The target was a BLUF domain-containing protein from Flavobacteriaceae.

Target sequence: MIHTICYTSKTNNLSKEAVEAIFAKTYTNNSLKNITGILLHGMDDFFQVLEGPEDVIVPLFEDVICKDERHSDIFTIINKPKPKALFANYSSTFNIVRNADQLENLKLYLRANKESTTAEKMQRLLEPFLIVL

Starting nanobody, numbered sequentially: QVQLQESGGGLVQAGGSLRLSCAASGSVSSLYLVGWYRQAPGKQRELVAHSYRGGFTIYADSVKGRFTISRDNAKNTVYLQMNSLKPEDTAVYYCNALIKTSSGNKGKYWGQGTQVTVSS

Predicted structure:
Amino acid sequence: MIHTICYTSKTNNLSKEAVEAIFAKTYTNNSLKNITGILLHGMDDFFQVLEGPEDVIVPLFEDVICKDERHSDIFTIINKPKPKALFANYSSTFNIVRNADQLENLKLYLRANKESTTAEKMQRLLEPFLIVL
Amino acid sequence: QVQLQESGGGLVQAGGSLRLSCAASGSVSSLYLVGWYRQAPGKQRELVAHSYRGGFTIYADSVKGRFTISRDNAKNTVYLQMNSLKPEDTAVYYCNALIKTSSGNKGKYWGQGTQVTVSS
């Protein structure tokens, strides 16, 4: 079983530079811990999926992400074990989605994995990001 | 040019109902993600409900079964029907919307808020 957390949040006027710093640190830290998933930012919202061992994912979410003052209004959509990591075959590392081309690739991947309940929810939740990226 | 305006707040007894409206005005072409948020004094703002343009909705656990979000895209308006109100629902309610303007520009807008007070 792979523990999966999916959440949205508000970034409350973070500068582009601050978002890029978060992207870089998140990519490095999550990739070193063999966490798969995605992080994207659209105007004033983060959207993130984290997949990995429960004893890595849950403390990361509760002790680091939820206490980070750079975002607020954190809304947890998924926080439970899943049979498989949705993003295991998407990339060998954690993924930052920065632009429309990367988001289109993600959209195509989710359509190819439509039997996953995580992929089904993500397809619906990405709609605003398809507009802004 | 684009503005969001909430309305429908007020004082209501516990167990009562209110219907909030969030209307977008100005050069609006489309509403996409619209959210209702609330903030009680001394507390952090929290999500109440999201409405996605395609009809998908999400609700906070504290309001599931009591609140219903709906939209009228022709009127650029989103509604929050609040039933079985409790004193803990007392807050200022804000809407936030991703809007595409008639010129094609996209932005996220907040309303000014509407007070909901639920008396015991």

All structures and outcomes here were predicted by computer, and none was measured in an experiment.

## Mutant 1: positions 54 and 96

The double change p.Gly54His/p.Asn96Leu gave a much poorer predicted binder than the starting design. In the nanobody's CDR2, Gly54 had only grazed target Glu127, while Asn96 in CDR3 had hydrogen-bonded to target Lys10. Leucine cannot accept that bond, which may have mattered, but the mutant could not be placed reliably on the target and neither change was tested alone.

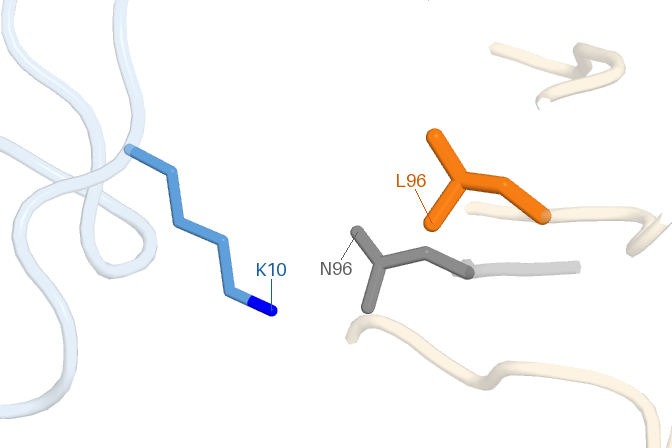
The p.Asn96Leu change is shown near target Lys10, with the old side chain gray, the new one orange and target residues blue. The close-ups each come from a single predicted structure, whose polar contacts are dashed; the text follows the consensus of the predictions, so the two can differ.

## Mutant 2: position 33

On its own, p.Leu33Asp was predicted to destabilize the complex severely. Leu33, in CDR1, had rested against target Pro128, and no dependable binding mode emerged with aspartate. A proline ring offers a nonpolar surface and nothing to compensate a charge, so aspartate was probably ill suited to covering it.

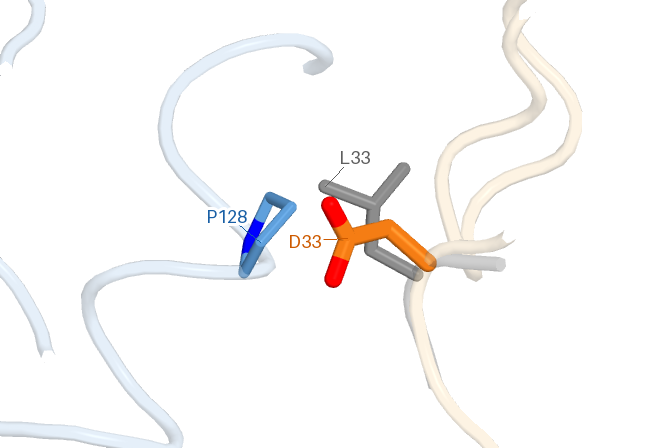
Binder change p.Leu33Asp is shown beside target Pro128.

## Mutant 3: positions 56 and 107

The pair p.Phe56Val/p.Gly107Ser was expected to reduce affinity sharply. Phe56 in CDR2 had lain against target Arg124 and Leu125, whereas Gly107 in CDR3 had hardly reached target Met43. The mutant's placement was uncertain. Valine may have been too short for the target helix, or serine may have restricted a loop that relied on glycine's flexibility.

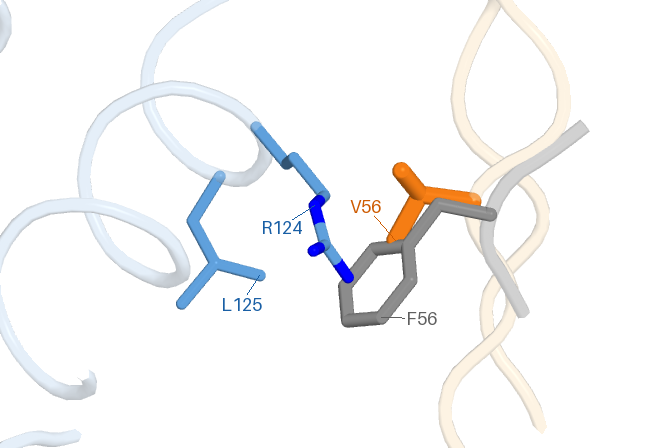
Binder change p.Phe56Val is shown with target Arg124 and Leu125.

## Mutant 4: position 32

The prediction for p.Tyr32Val was strongly deleterious. The CDR1 tyrosine had leaned on target Ile131, and the valine mutant had no trustworthy modelled position. Valine is hydrophobic but short, so it plausibly lacked the reach to maintain this contact.

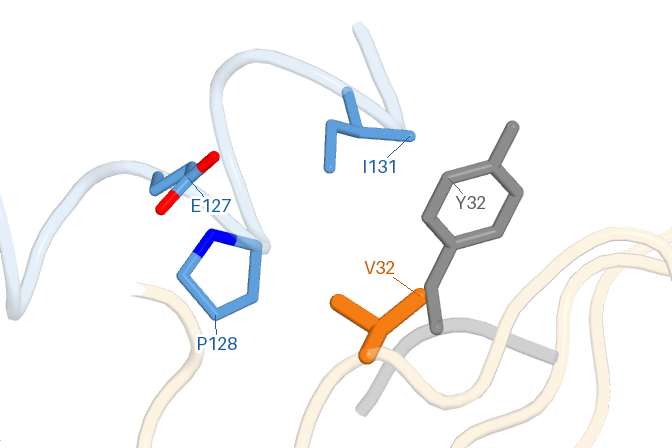
Binder change p.Tyr32Val is shown near target Glu127, Pro128 and Ile131.

## Mutant 5: positions 56 and 59

With p.Phe56Leu/p.Tyr59Phe, the nanobody became a better predicted binder. Leu56 retained the contacts with target Arg124 and Leu125, so an aromatic ring was not required there. Leucine extends farther than valine and may have fitted well against the nonpolar parts of those side chains. Phe59, also in CDR2, merely brushed target Phe75, as tyrosine had, while binder His50 gained a contact with that ring. The benefit could not be assigned to either change, and both entered the working design.

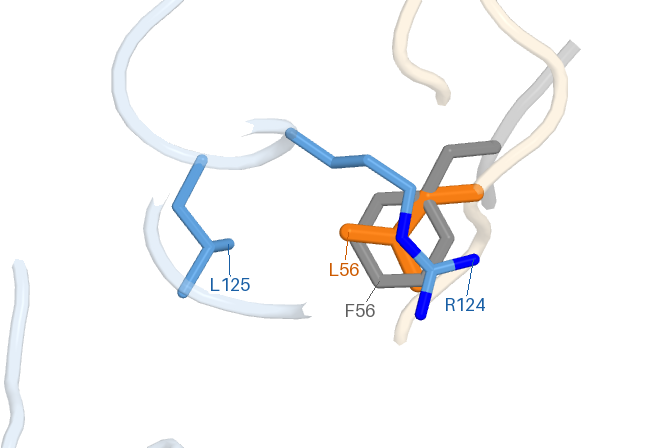
Binder change p.Phe56Leu is shown against target Arg124 and Leu125.

## Mutant 6: position 54

Adding p.Gly54Ser was predicted to stabilize the complex. Gly54 had made no consistent target contact in the working design, but Ser54 formed a hydrogen bond from its backbone to target Glu127, and binder Tyr52 also came against that glutamate. Because the bond used the backbone, serine may have helped by settling the shape of CDR2. The change was kept.

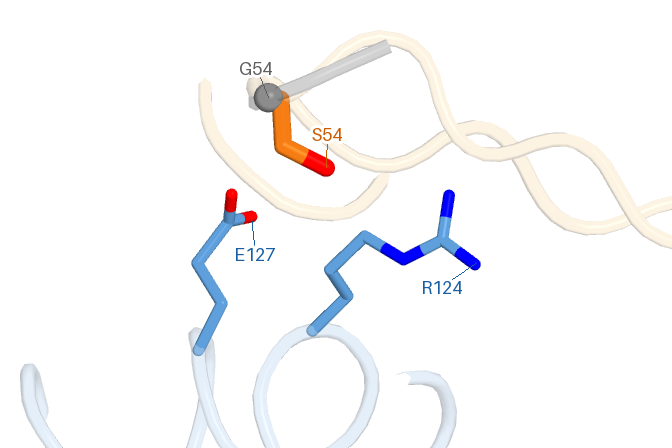
Binder change p.Gly54Ser is shown with target Arg124 and Glu127.

## Mutant 7: positions 32 and 106

Combining p.Tyr32Asn/p.Lys106Tyr was expected to reduce affinity greatly. Both new residues, in CDR1 and CDR3 respectively, still touched target Ile131. However, target Glu127 lost its contact with binder Tyr52 and its hydrogen bond to the backbone of binder Arg53. A small polar asparagine was probably a poor partner for isoleucine, although the tyrosine at 106 could also have been responsible.

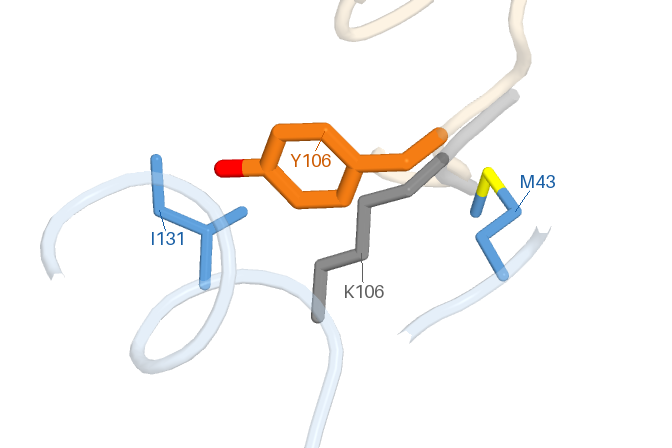
Binder change p.Lys106Tyr is shown near target Met43 and Ile131.

## Mutant 8: positions 54 and 98

The mutant p.Ser54Gln/p.Leu98Ile was a far poorer predicted binder. Leu98 in CDR3 had spanned target Met43, Pro128, Ile131 and Val132, whereas isoleucine met only Val132. Gln54 lay against target Arg124 and gave up the backbone bond to Glu127. Other contacts shifted, and a new salt bridge from binder Arg53 to target Glu127 did not compensate. Isoleucine branches closer to the backbone than leucine and may have filled the hydrophobic patch less well, but its effect was not isolated.

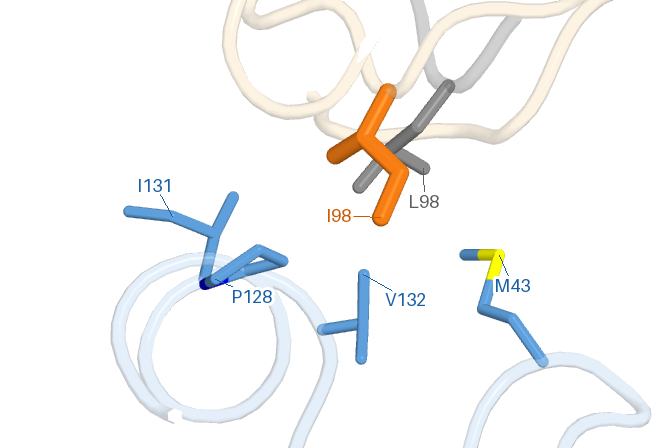
Binder change p.Leu98Ile is shown among target Met43, Pro128, Ile131 and Val132.

## Mutant 9: positions 33 and 96

Together, p.Leu33Tyr/p.Asn96Ser were predicted to be highly deleterious. Leu33 had covered target Pro128 and Asn96 had bonded to target Lys10, but no credible arrangement was found for the mutant. Tyrosine may have crowded the proline, serine may have fallen short of the lysine, or both.

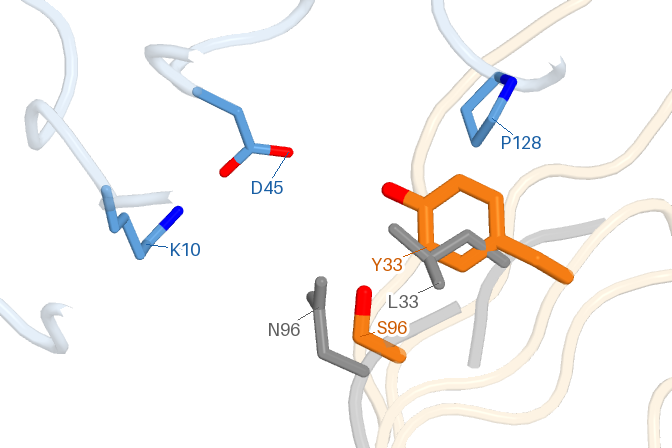
Binder changes p.Leu33Tyr/p.Asn96Ser are shown with target Lys10, Asp45 and Pro128.

## Mutant 10: position 96

A large predicted destabilization followed from p.Asn96Trp alone. The side chain that had hydrogen-bonded to target Lys10 gave way to a bulky ring system with no comparable acceptor, and the modelled complex became unreliable. This suggested that the site needed a polar partner for the lysine, had little spare room, or both.

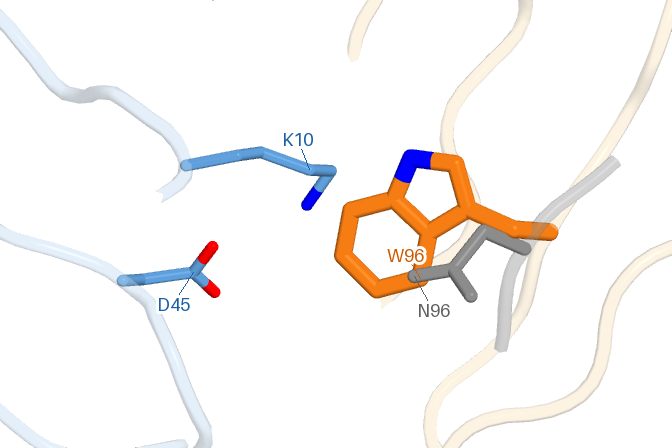
Binder change p.Asn96Trp is shown near target Lys10 and Asp45.

## Mutant 11: position 52

The single change p.Tyr52Arg was expected to reduce affinity drastically. Tyr52 in CDR2 had lain across target Leu125, Glu127 and Pro128, and the arginine mutant could not be positioned with confidence. Despite the nearby glutamate, a flexible, charged side chain apparently could not replace tyrosine on this largely nonpolar surface.

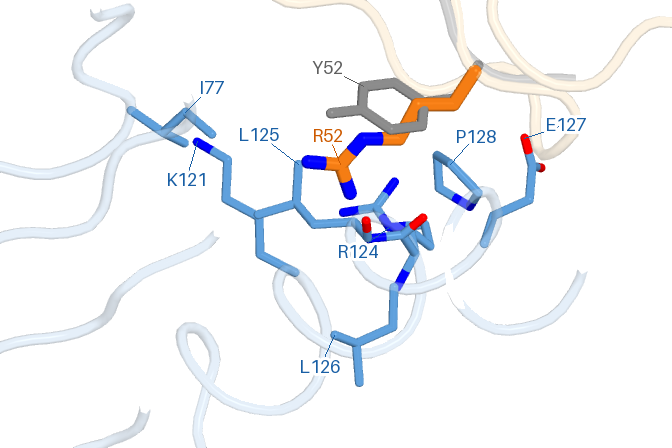
Binder change p.Tyr52Arg is laid onto the earlier design's pose, near target residues including Leu125, Glu127 and Pro128.

## Mutant 12: positions 53 and 108

Introducing p.Arg53Asn/p.Lys108Trp produced a much poorer predicted binder. Arg53 in CDR2 had bonded through its backbone to target Glu127. Lys108 in CDR3 had touched target Met43 and formed a salt bridge with Asp45, although it sat near the like charge of target Lys10. Tryptophan removed that possible repulsion but could not form the salt bridge. With two changes and no reliable structure, the cause remained open.

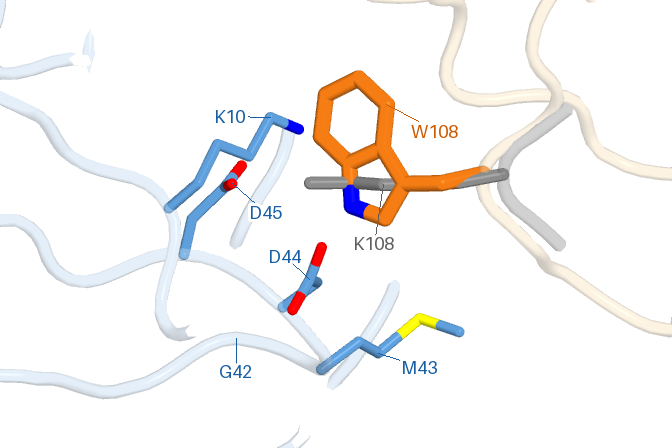
Binder change p.Lys108Trp is shown near target residues including Lys10, Met43 and Asp45.

## Mutant 13: positions 58 and 96

The combination p.Ile58Val/p.Asn96Glu was expected to enhance affinity. Val58 in CDR2 preserved isoleucine's contacts with target Phe75 and Ile77, while Glu96 turned the hydrogen bond to target Lys10 into a salt bridge. Binder Ser54 also met target Arg124, and binder Tyr52 lost touch with target Glu127. Charge pairing offered a plausible explanation, consistent with the poor predictions for mutants carrying leucine, serine or tryptophan at 96, but glutamate was not tested alone. Both changes joined the working design.

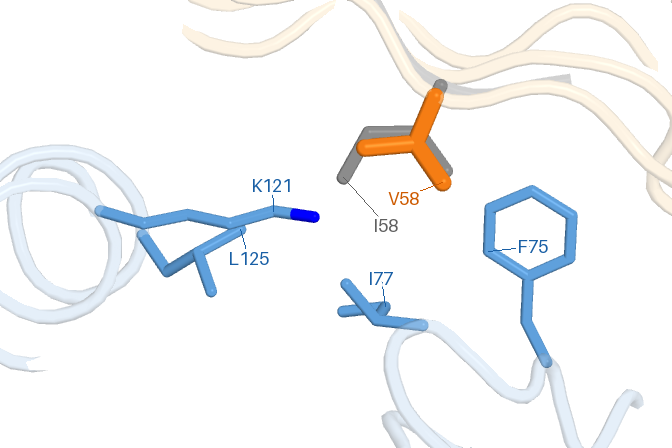
Binder change p.Ile58Val is shown with target Phe75, Ile77, Lys121 and Leu125.

## Mutant 14: positions 33 and 52

Next, p.Leu33Asn/p.Tyr52Phe was predicted to destabilize the complex substantially. Asn33 still met target Pro128, and Phe52 still met target Leu125 and Pro128. Elsewhere, binder Tyr37 lost target Lys10, and binder His50 lost target Thr8 and Phe75, while CDR3 gained contacts with target Met43 and Ile131. The nanobody may have shifted away from the target's strands, though either change could have caused this.

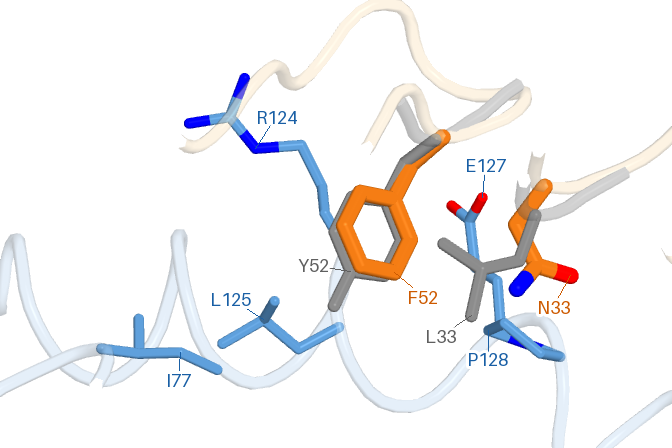
Binder changes p.Leu33Asn/p.Tyr52Phe are shown near target residues including Leu125 and Pro128.

## Mutant 15: positions 52 and 56

The pairing p.Tyr52Phe/p.Leu56Ile was also predicted to be strongly deleterious. Phe52 stayed against target Leu125 and Pro128, while Ile56 kept target Arg124 and Leu125 but lost the contact leucine had made with Lys121. Framework residues Tyr37 and Trp110 of the binder both left target Lys10, and new polar contacts with target Thr8 and Glu127 did not offset the predicted loss. Because this mutant shared Phe52 with the previous one, isoleucine could not be singled out.

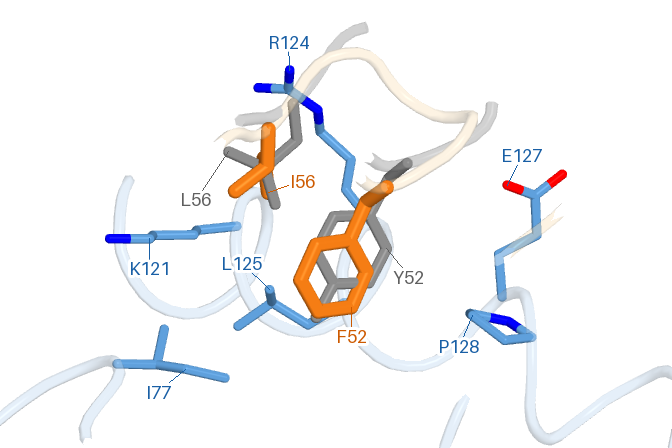
Binder changes p.Tyr52Phe/p.Leu56Ile are shown with target residues including Lys121, Arg124, Leu125 and Pro128.

## Mutant 16: position 32

The change p.Tyr32Ile was predicted to be neutral. Ile32 kept the contact with target Ile131 and added Pro128, while binder Leu98 lost both and met target Met43 instead. Binder Arg53 gained a salt bridge to target Glu127, and binder His50 lost target Thr8. These exchanges apparently balanced. Given the result with valine, position 32 seemed to need sufficient nonpolar bulk, though not necessarily a ring. The working design retained tyrosine.

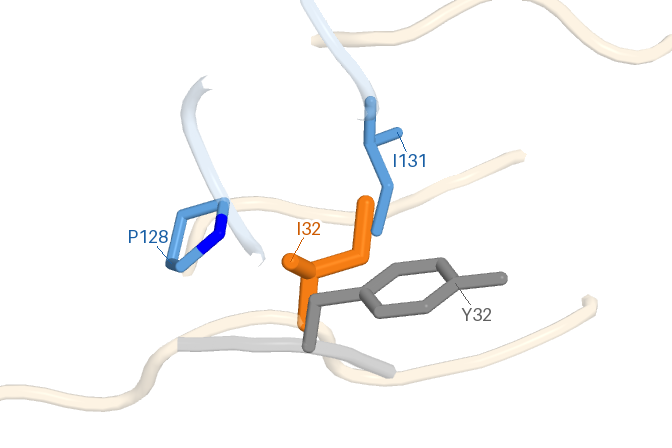
Binder change p.Tyr32Ile is shown against target Pro128 and Ile131.

## Mutant 17: position 52

By itself, p.Tyr52Phe was expected to reduce affinity steeply. Phenylalanine preserved the contacts with target Leu125 and Pro128, and binder His50 simply switched from resting against target Thr8 to hydrogen-bonding with it. The contacts did not explain so large an effect. Nevertheless, removing the hydroxyl group was sufficient for a large predicted loss, so it could have accounted for mutants 14 and 15 without their other changes.

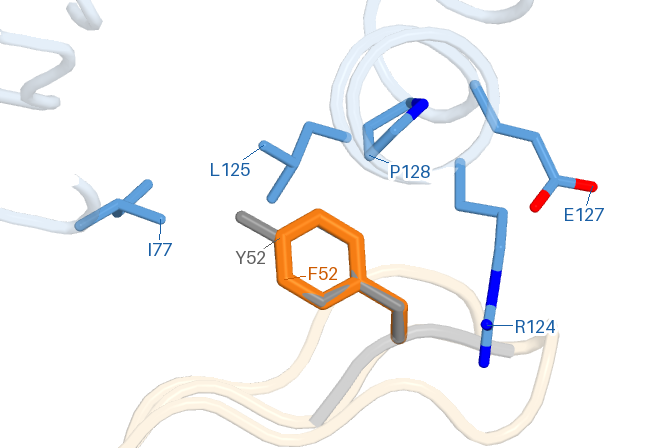
Binder change p.Tyr52Phe is shown near target Ile77, Arg124, Leu125, Glu127 and Pro128.

## The final design and the target's preferences

The best design overall was mutant 13, carrying p.Gly54Ser/p.Phe56Leu/p.Ile58Val/p.Tyr59Phe/p.Asn96Glu relative to the start. It was a far better predicted binder than the starting nanobody, and its interface was modelled with confidence.

Final sequence: QVQLQESGGGLVQAGGSLRLSCAASGSVSSLYLVGWYRQAPGKQRELVAHSYRSGLTVFADSVKGRFTISRDNAKNTVYLQMNSLKPEDTAVYYCEALIKTSSGNKGKYWGQGTQVTVSS

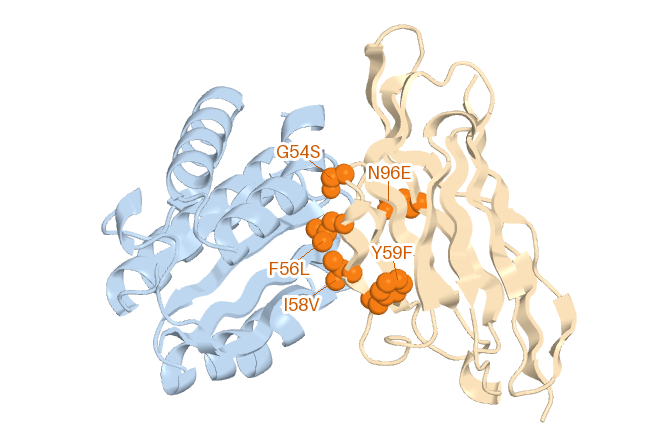
The whole final complex is shown with the target pale blue, the binder pale orange and side chains that differ from the start as orange spheres.

Along the target's helical surface, the predictions favored closely fitted, mostly nonpolar side chains. Binder Leu33 and Leu98 covered target Pro128, with Leu98 extending to Ile131 and Val132, and either tyrosine or isoleucine at binder position 32 suited Ile131. Position 52 favored tyrosine, including its hydroxyl, over target Leu125 and Pro128. Binder Leu56 lay along target Lys121, Arg124 and Leu125, and a small serine at 54 bonded through its backbone to target Glu127.

On the target's strands and loops, the favored design combined hydrophobic contact with complementary charge. Binder Leu47, His50 and Val58 met target Phe75, and binder Tyr37 and Trp110 lay against target Lys10. Salt bridges joined binder Glu96 to target Lys10, binder Lys108 to target Asp45, and binder Arg45 to target Asp73, although none was tested in isolation.

The clearest changes to avoid in the binder, according to the predictions, were valine at 32, aspartate at 33, arginine or phenylalanine at 52, and tryptophan at 96. Larger residues at 54, valine or isoleucine at 56, and replacements at 53, 98 and 106 to 108 were disfavored only in combination with other changes, so they remained less certain warnings.